The target was a DUF1902 domain-containing protein from Alphaproteobacteria: MKRDSITVQAIWDDEAHVWVASSTDIDGLAVEAETVEQLRIKVVDAISDLIELNGLAFDAREISVHILADHMAKVPNPSF

The starting antibody Fv, with heavy (HC) and light (LC) chains each numbered sequentially, was: VH: QVQLVQSGAEVKKPGASVKVSCKASGYTYKSIEINWVRQAPGQGLEWIGWILFFDGSTKYNEKFKGRVTMTRDTSISTAYMELSRLRSDDTAVYYCATLRAYVGGDLLYWGQGTLVTVSS VL: DIQMTQSPSSLSASVGDRVTITCKASQNVRNNLAWFQQKPGKAPKALIYSVSNLQSGVPSRFSGSGSGTDFTLTISSLQPEDFATYYCQQFRGLRVTFGQGTKLEIK

A model of the two together, with the target as the first chain:
């Protein structure tokens, strides 16, 4: 399989009040952070470290990291 | 490879403060997180808190809030843990520990430990 | 806070035995669980990260399993250097809790 990007899913843990980042594209990624900005920095560093640790090979000079954060919010309807 | 080297043993009287240092080397990432863990004689491991190097943010175990302060000096790659109003039951070995760039969030690298003895 | 309870608190075994140590969390900790070995006068040493991943340089006789709240460390054939105290650690929510430890002694 050709490797030139990694997709990371960021999910809000309502009970622990942290963002949790994981990926099926790279084994061993398990990062938590209180903010998305902290999460982004931690994820980039962790991926860089995992690539080196596991000797992973990629086809591109730079590896794209796609961080997909999904969080739902509700706004009260003023008509009710 | 990450290495954590701690300051030497301390003997303190009750009511005093202690500041333990932890110098980190061999890392290439910004988001290094230094955790502090202590172990009283014959007892298990107790987490005190952590500090992130890049922004200095901290999280403390509630047991120690109000008595612990964690700081860092990024220019010398050193984290500090200060515990105030010492009591005899604060006698313990104090460890710094970190993970390898947050792989699993597990504390993979440990310092050698710093014995703090609190006695009259 | 999440409490971690290890079983047994201590155990005696012979070289060559298969040893199992369990760790139970008071709440789901997902896969945020590690195992450590500590010998007297030494810092803890990481064995297993993220439930089942062997730390580099750790012998393959060590293994981890479990999920959620129930986790197991197994030593398939005990060696003389394995007599130590073992701890589990969880880190869900950026808060760390250790089990109380399991002292493994020579019979």
């Amino acid at each position: 399989m050709k490797r030139d990007s990694i997709t990371v899913q960021a999910i809000w843990d309502d009970e622990a009040h942290v963002w949790v980042a994981s990926s099926t594209d790279i084994d061993g990624l398990a990062v938590e952070a209180e903010t998305v900005e902290q999460l982004r920095i931690k994820v980039v560093d962790a991926i860089s470290d995992l690539i080196e640790l596991n000797g992973l090979a990629f086809d591109a000079r730079e590896i794209s990291v796609h961080i997909l954060a999904d969080h739902m919010a509700k706004v009260p309807n003023p008509s009710f | 490879q990450v290495q954590l080297v701690q300051s030497g043993a301390e003997v303190k009287k009750p009511g005093a403060s202690v500041k333990v240092s932890c110098k980190a080397s061999g890392y290439t990432y910004k988001s290094i997180e230094i955790n502090w863990v202590r172990q009283a004689p014959g007892q298990g491991l107790e987490w005190i808190g952590w500090i992130l190097f890049f922004d200095g943010s901290t999280k403390y175990n509630e047991k120690f809030k109000g008595r612990v302060t964690m700081t860092r000096d990024t220019s010398i790659s050193t984290a500090y843990m200060e515990l105030s109003r010492l009591r005899s039951d604060d006698t313990a070995v104090y460890y710094c520990a970190t993970l390898r760039a947050y792989v699993g969030g597990d504390l993979l690298y440990w310092g050698q430990g710093t014995l703090v003895t609190v006695s009259s | 806070d999440i409490q971690m309870t290890q079983s047994p608190s201590s155990l005696s075994a012979s070289v060559g035995d298969r040893v199992t140590i369990t760790c139970k969390a008071s709440q789901n900790v997902r896969n945020n669980l590690a195992w450590f070995q500590q010998k007297p006068g030494k810092a803890p040493k990481a064995l297993i990260y993220s439930v089942s991943n062997l730390q580099s340089g750790v012998p393959s006789r060590f293994s981890g399993s479990g999920s959620g709240t129930d986790f197991t460390l197994t030593i398939s054939s005990l060696q003389p250097e394995d007599f130590a105290t073992y701890y589990c650690q969880q880190f869900r929510g950026l808060r760390v809790t250790f089990g109380q430890g399991t002292k493994l002694e020579i019979k």

Every structure and binding effect described here was predicted by computation, not measured.

Introduced into the starting design, the first parent, HC phenylalanine 54 to methionine, HC arginine 100 to glutamine and LC leucine 94 to methionine produced a predicted loss in binding. HC Met54 kept the ring's packing on target Ile41 but not on Gln38, and HC Ser31 lost its backbone hydrogen bond to target Asp45. New backbone bonds to target Gly28 and Glu32 apparently did not compensate.

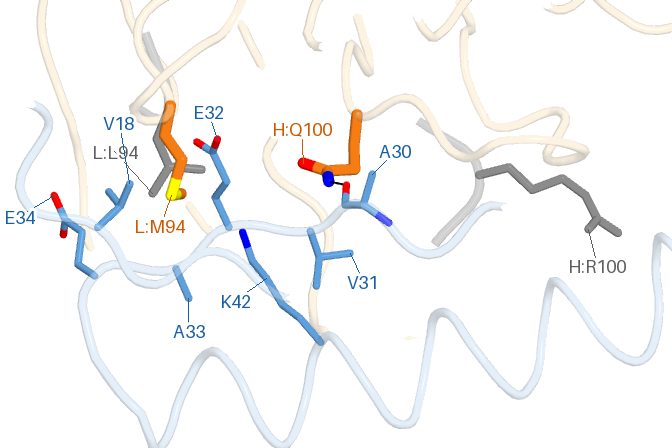
LC leucine 94 to methionine and HC arginine 100 to glutamine, with old side chains gray, new ones orange, and target residues, including Val18, Glu32 and Lys42, blue. The close-ups each come from a single predicted structure, whose polar contacts are dashed; the text follows the consensus of the predictions, so the two can differ.

The binder bearing HC serine 57 to glutamine, HC valine 103 to serine and LC arginine 92 to glutamate was predicted to underperform the parent badly. It could not be placed reliably on the target. LC Arg92 had formed salt bridges with target Asp13 and Glu15, so repulsion between acids plausibly contributed.

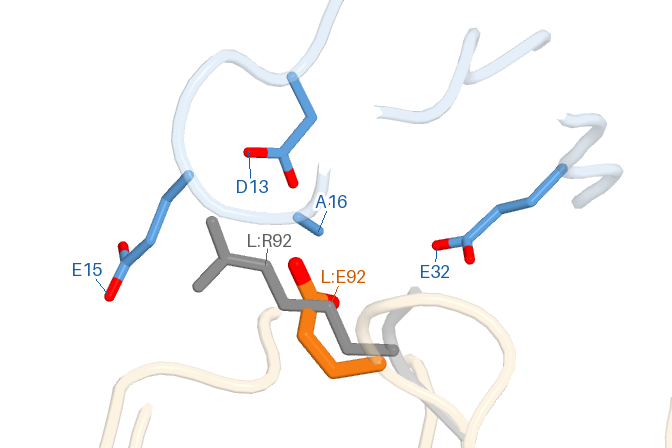
LC arginine 92 to glutamate, overlaid on the parent's pose near target Asp13 and Glu15.

The computed outcome for HC arginine 100 to histidine, HC valine 103 to arginine and LC leucine 94 to phenylalanine was a loss against the parent. No dependable pose emerged. LC Leu94 had nestled against target Val18, Glu32 and Ala33, where a rigid ring may have fitted poorly.

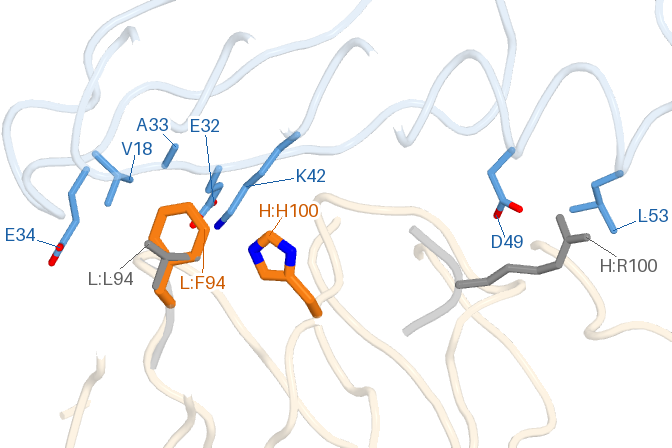
LC leucine 94 to phenylalanine and HC arginine 100 to histidine, overlaid on the parent's pose near target Val18, Glu32 and Lys42.

Predicted binding by the LC asparagine 32 to phenylalanine variant surpassed that of the parent. This CDR-L1 residue exchanged a hydrogen bond to target Glu32 for packing against Ala30 and Glu32, while HC Val103 gained contact with target Ala46. Covering this surface probably paid better than a polar bond competing with water. The variant became the parent.

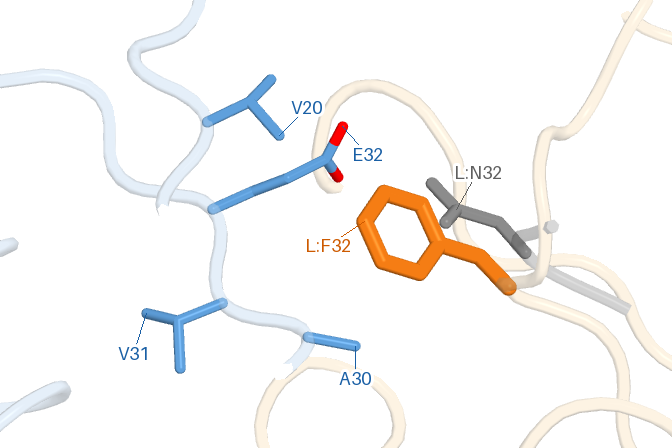
LC asparagine 32 to phenylalanine beside target Ala30 and Glu32.

Introduced next, HC lysine 30 to histidine, HC leucine 52 to threonine and LC phenylalanine 91 to methionine produced no net change in predicted binding. HC His30 preserved the backbone hydrogen bond to target Asp45, which needs no particular side chain. HC Thr52 gave up leucine's packing on target Gln38 and Lys42, and LC residue 91 still only grazed target Glu32. The parent was retained.

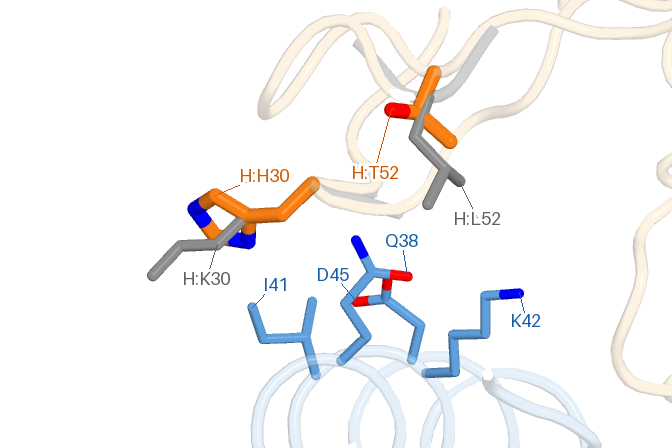
HC lysine 30 to histidine and leucine 52 to threonine near target Gln38, Lys42 and Asp45.

The binder carrying HC tyrosine 29 to threonine, aspartate 55 to serine and valine 103 to alanine fell far below the parent in predicted binding. Its placement was uncertain, but each mutation disturbed a contact residue. HC Tyr29 had packed on target Asp45 and hydrogen-bonded to Asp49, HC Asp55 had bonded to target Gln38, and HC Val103 had paired backbones with target Ala30 while touching Ala46.

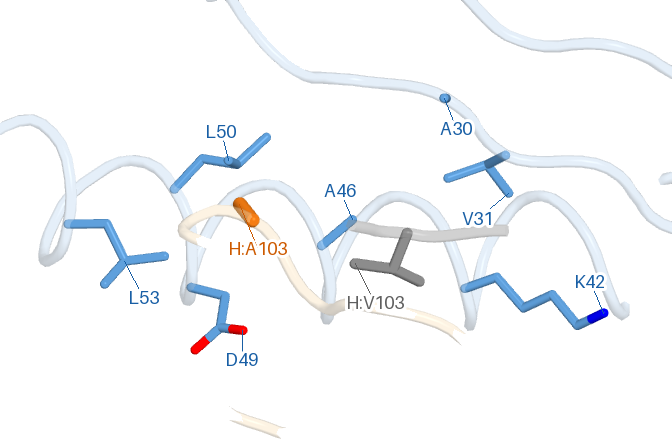
HC valine 103 to alanine, overlaid on the parent's pose near target Ala30 and Ala46.

For HC leucine 52 to glutamine with LC phenylalanine 91 to tyrosine, the modelled outcome was a gain over the parent. Neither site explained it directly: HC Gln52 traded packing for a glancing contact with target Lys42, and LC Tyr91 remained marginal at target Glu32. The benefit may have come through CDR-H3, where HC Tyr102 took over from Val103 against target Ala46 and also packed on target Asp49. Both mutations were carried forward.

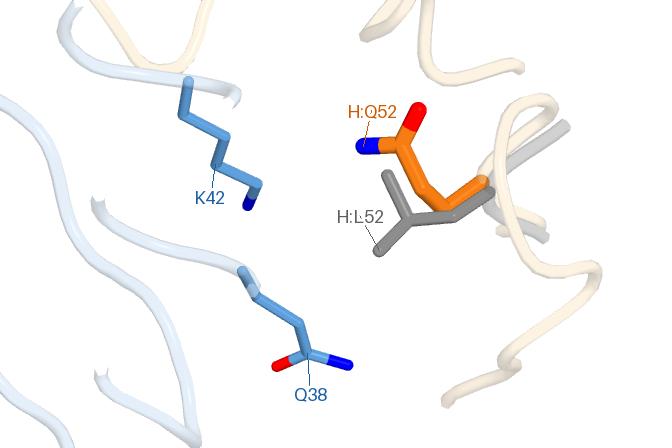
HC leucine 52 to glutamine beside target Gln38 and Lys42.

With HC isoleucine 32 to tyrosine, valine 103 to isoleucine and leucine 108 to histidine, predicted binding trailed that of the parent. The contacts offered no explanation. Before and after, HC residues 32 and 108 had no lasting hold on the target, and HC residue 103 merely brushed target Gly28 and Ala30.

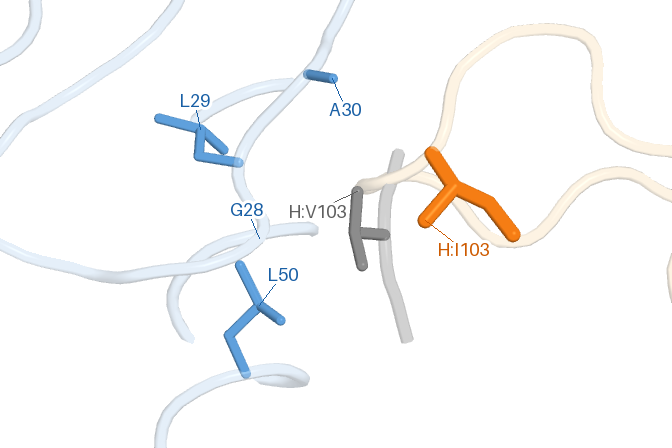
HC valine 103 to isoleucine near target Gly28, Ala30 and Leu50.

Introduced together, HC isoleucine 32 to tyrosine, HC glycine 105 to leucine and LC arginine 30 to tyrosine produced a large predicted loss. The variant lacked a trustworthy pose. Tyrosine could not keep the salt bridge from LC Arg30 to target Asp13, and replacing a flexible glycine may have strained CDR-H3, but this step could not separate the causes.

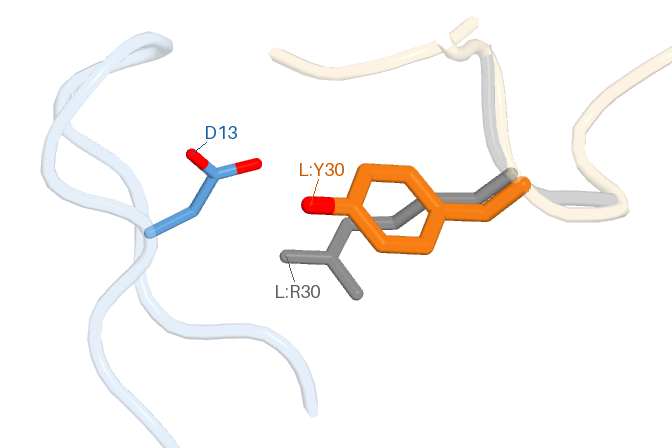
LC arginine 30 to tyrosine, overlaid on the parent's pose beside target Asp13.

The binder bearing HC tyrosine 29 to isoleucine, aspartate 55 to glutamate and tyrosine 102 to asparagine was computed to perform far worse than the parent. HC Ile29 still touched target Asp49 but lost the hydrogen bond to it and the packing on Asp45. The longer HC Glu55 no longer bonded to target Gln38, and neighbouring HC Phe54 came off target Gln38 and Ile41. Small, polar HC Asn102 lost the ring's packing on target Ala46 and Asp49. Contact thus thinned all along the target's helix.

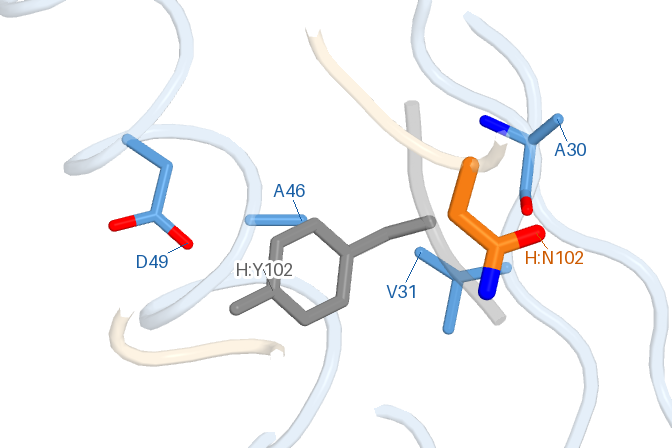
HC tyrosine 102 to asparagine near target Ala30, Ala46 and Asp49.

The predicted outcome for HC leucine 99 to glutamine, HC alanine 101 to serine and LC arginine 30 to tyrosine was a gain over the parent. Where alanine had skimmed target Val31, HC Ser101 hydrogen-bonded to target Asp49, a natural partner for a hydroxyl. HC Gly104 gained a backbone pairing with target Ala30, while HC residue 99 still made no steady contact. These gains apparently outweighed losing the LC Arg30 salt bridge to target Asp13 and the HC Tyr102 packing on target Asp49. This variant became the parent.

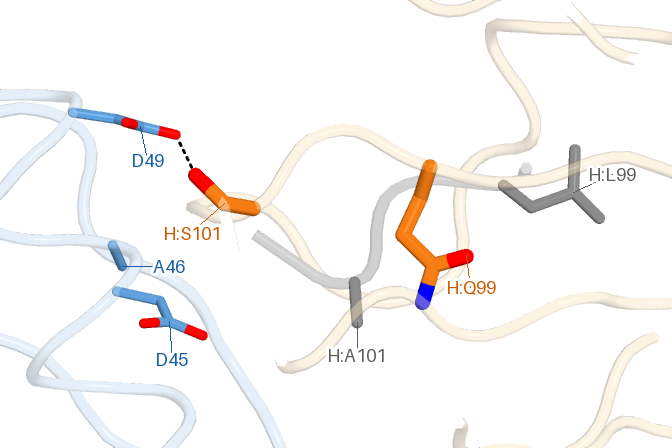
HC alanine 101 to serine and leucine 99 to glutamine near target Asp45 and Asp49, with the old binder overlaid on the new pose.

Modelled binding with HC valine 103 to isoleucine and LC asparagine 53 to glutamine resembled that of the parent. Like valine, HC Ile103 only grazed target Gly28, Ala30 and Val31, and LC residue 53 stayed out of the interface. Neither mutation was kept.

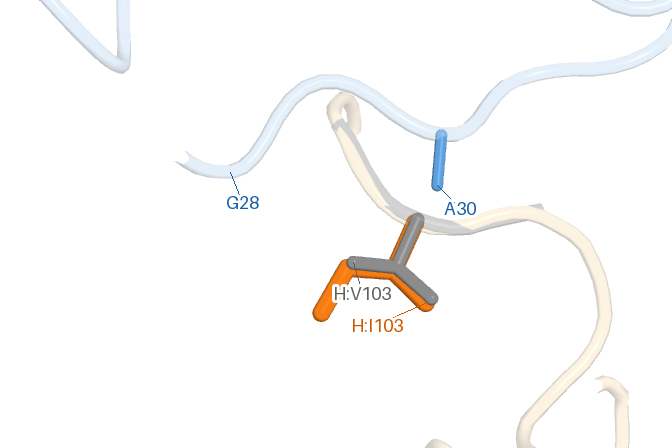
HC valine 103 to isoleucine beside target Gly28 and Ala30.

Placed in the parent, HC aspartate 55 to glutamate, HC glycine 104 to serine and LC phenylalanine 32 to leucine produced a predicted loss. HC Ser104 kept the backbone pairing, packed on target Val31 and Glu32, and bonded to the latter's backbone. However, LC Leu32 scarcely reached target Glu32, and HC Glu55 again lost the bond to target Gln38 as HC Phe54 lost its packing. The recurrence suggested that aspartate's shorter reach helped seat CDR-H2.

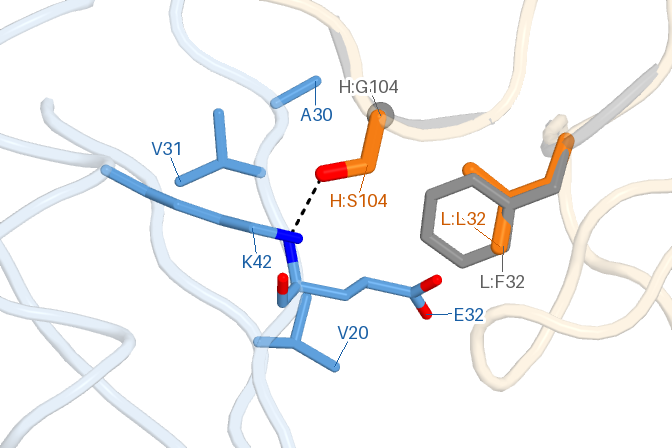
HC glycine 104 to serine and LC phenylalanine 32 to leucine near target Ala30, Val31 and Glu32.

The binder bearing LC asparagine 53 to glutamine alone was predicted to perform like the parent. Neither amide engaged the target steadily from this CDR-L2 position, and the parent stood.

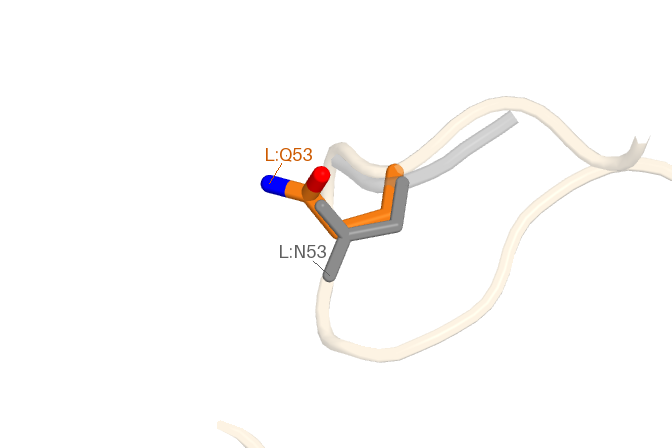
LC asparagine 53 to glutamine, with no target residue near enough to draw.

For HC valine 103 to isoleucine with LC tyrosine 91 to phenylalanine, the computed outcome was a wash, leaving the parent in place. HC residue 103 still skimmed target Gly28, Ala30 and Val31, and either LC ring only brushed target Glu32, suggesting that the hydroxyl mattered little.

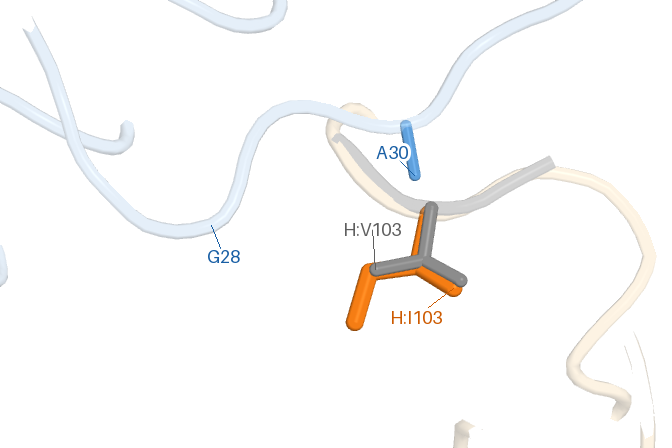
HC valine 103 to isoleucine near target Gly28 and Ala30.

The best design overall combined HC Gln52, Gln99 and Ser101 with LC Tyr30, Phe32 and Tyr91. It was predicted to bind far better than the start, with moderate confidence in its modelled interface.

Its sequence was: VH: QVQLVQSGAEVKKPGASVKVSCKASGYTYKSIEINWVRQAPGQGLEWIGWIQFFDGSTKYNEKFKGRVTMTRDTSISTAYMELSRLRSDDTAVYYCATQRSYVGGDLLYWGQGTLVTVSS VL: DIQMTQSPSSLSASVGDRVTITCKASQNVYNFLAWFQQKPGKAPKALIYSVSNLQSGVPSRFSGSGSGTDFTLTISSLQPEDFATYYCQQYRGLRVTFGQGTKLEIK

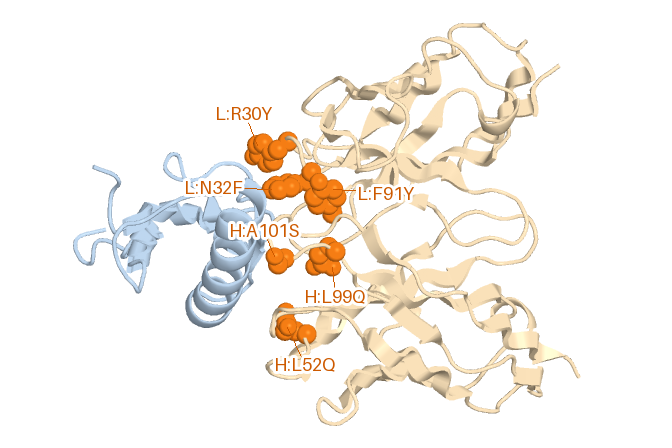
The final complex, with the target pale blue, the binder pale orange and side chains differing from the start as orange spheres.

Along the target's helix, the predictions favored aromatic packing: HC Tyr29 on target Asp45, HC Phe54 on target Gln38 and Ile41, and HC Tyr102 on target Ala46, Leu50 and Leu53. Short polar side chains complemented these rings, with HC Ser31, Asp55 and Ser101 bonding to target Asp45, Gln38 and Asp49, respectively. Around the target's strands, they favored CDR-H3 backbone pairing with target Ala30, aromatic LC Phe32 against target Glu32, and aliphatic LC Leu94 against target Val18 and Ala33. Opposite charges completed the interface: LC Arg92 with target Asp13 and Glu15, HC Glu33 with target Lys42, and HC Lys59 with target Glu34.

Only the LC Phe32 gain was isolated, so the cautions remained inferences from combined mutations. The predictions argued against an acid at LC 92, a longer side chain at HC 55, and giving up the rings at HC 29, 54 and 102 or LC 32.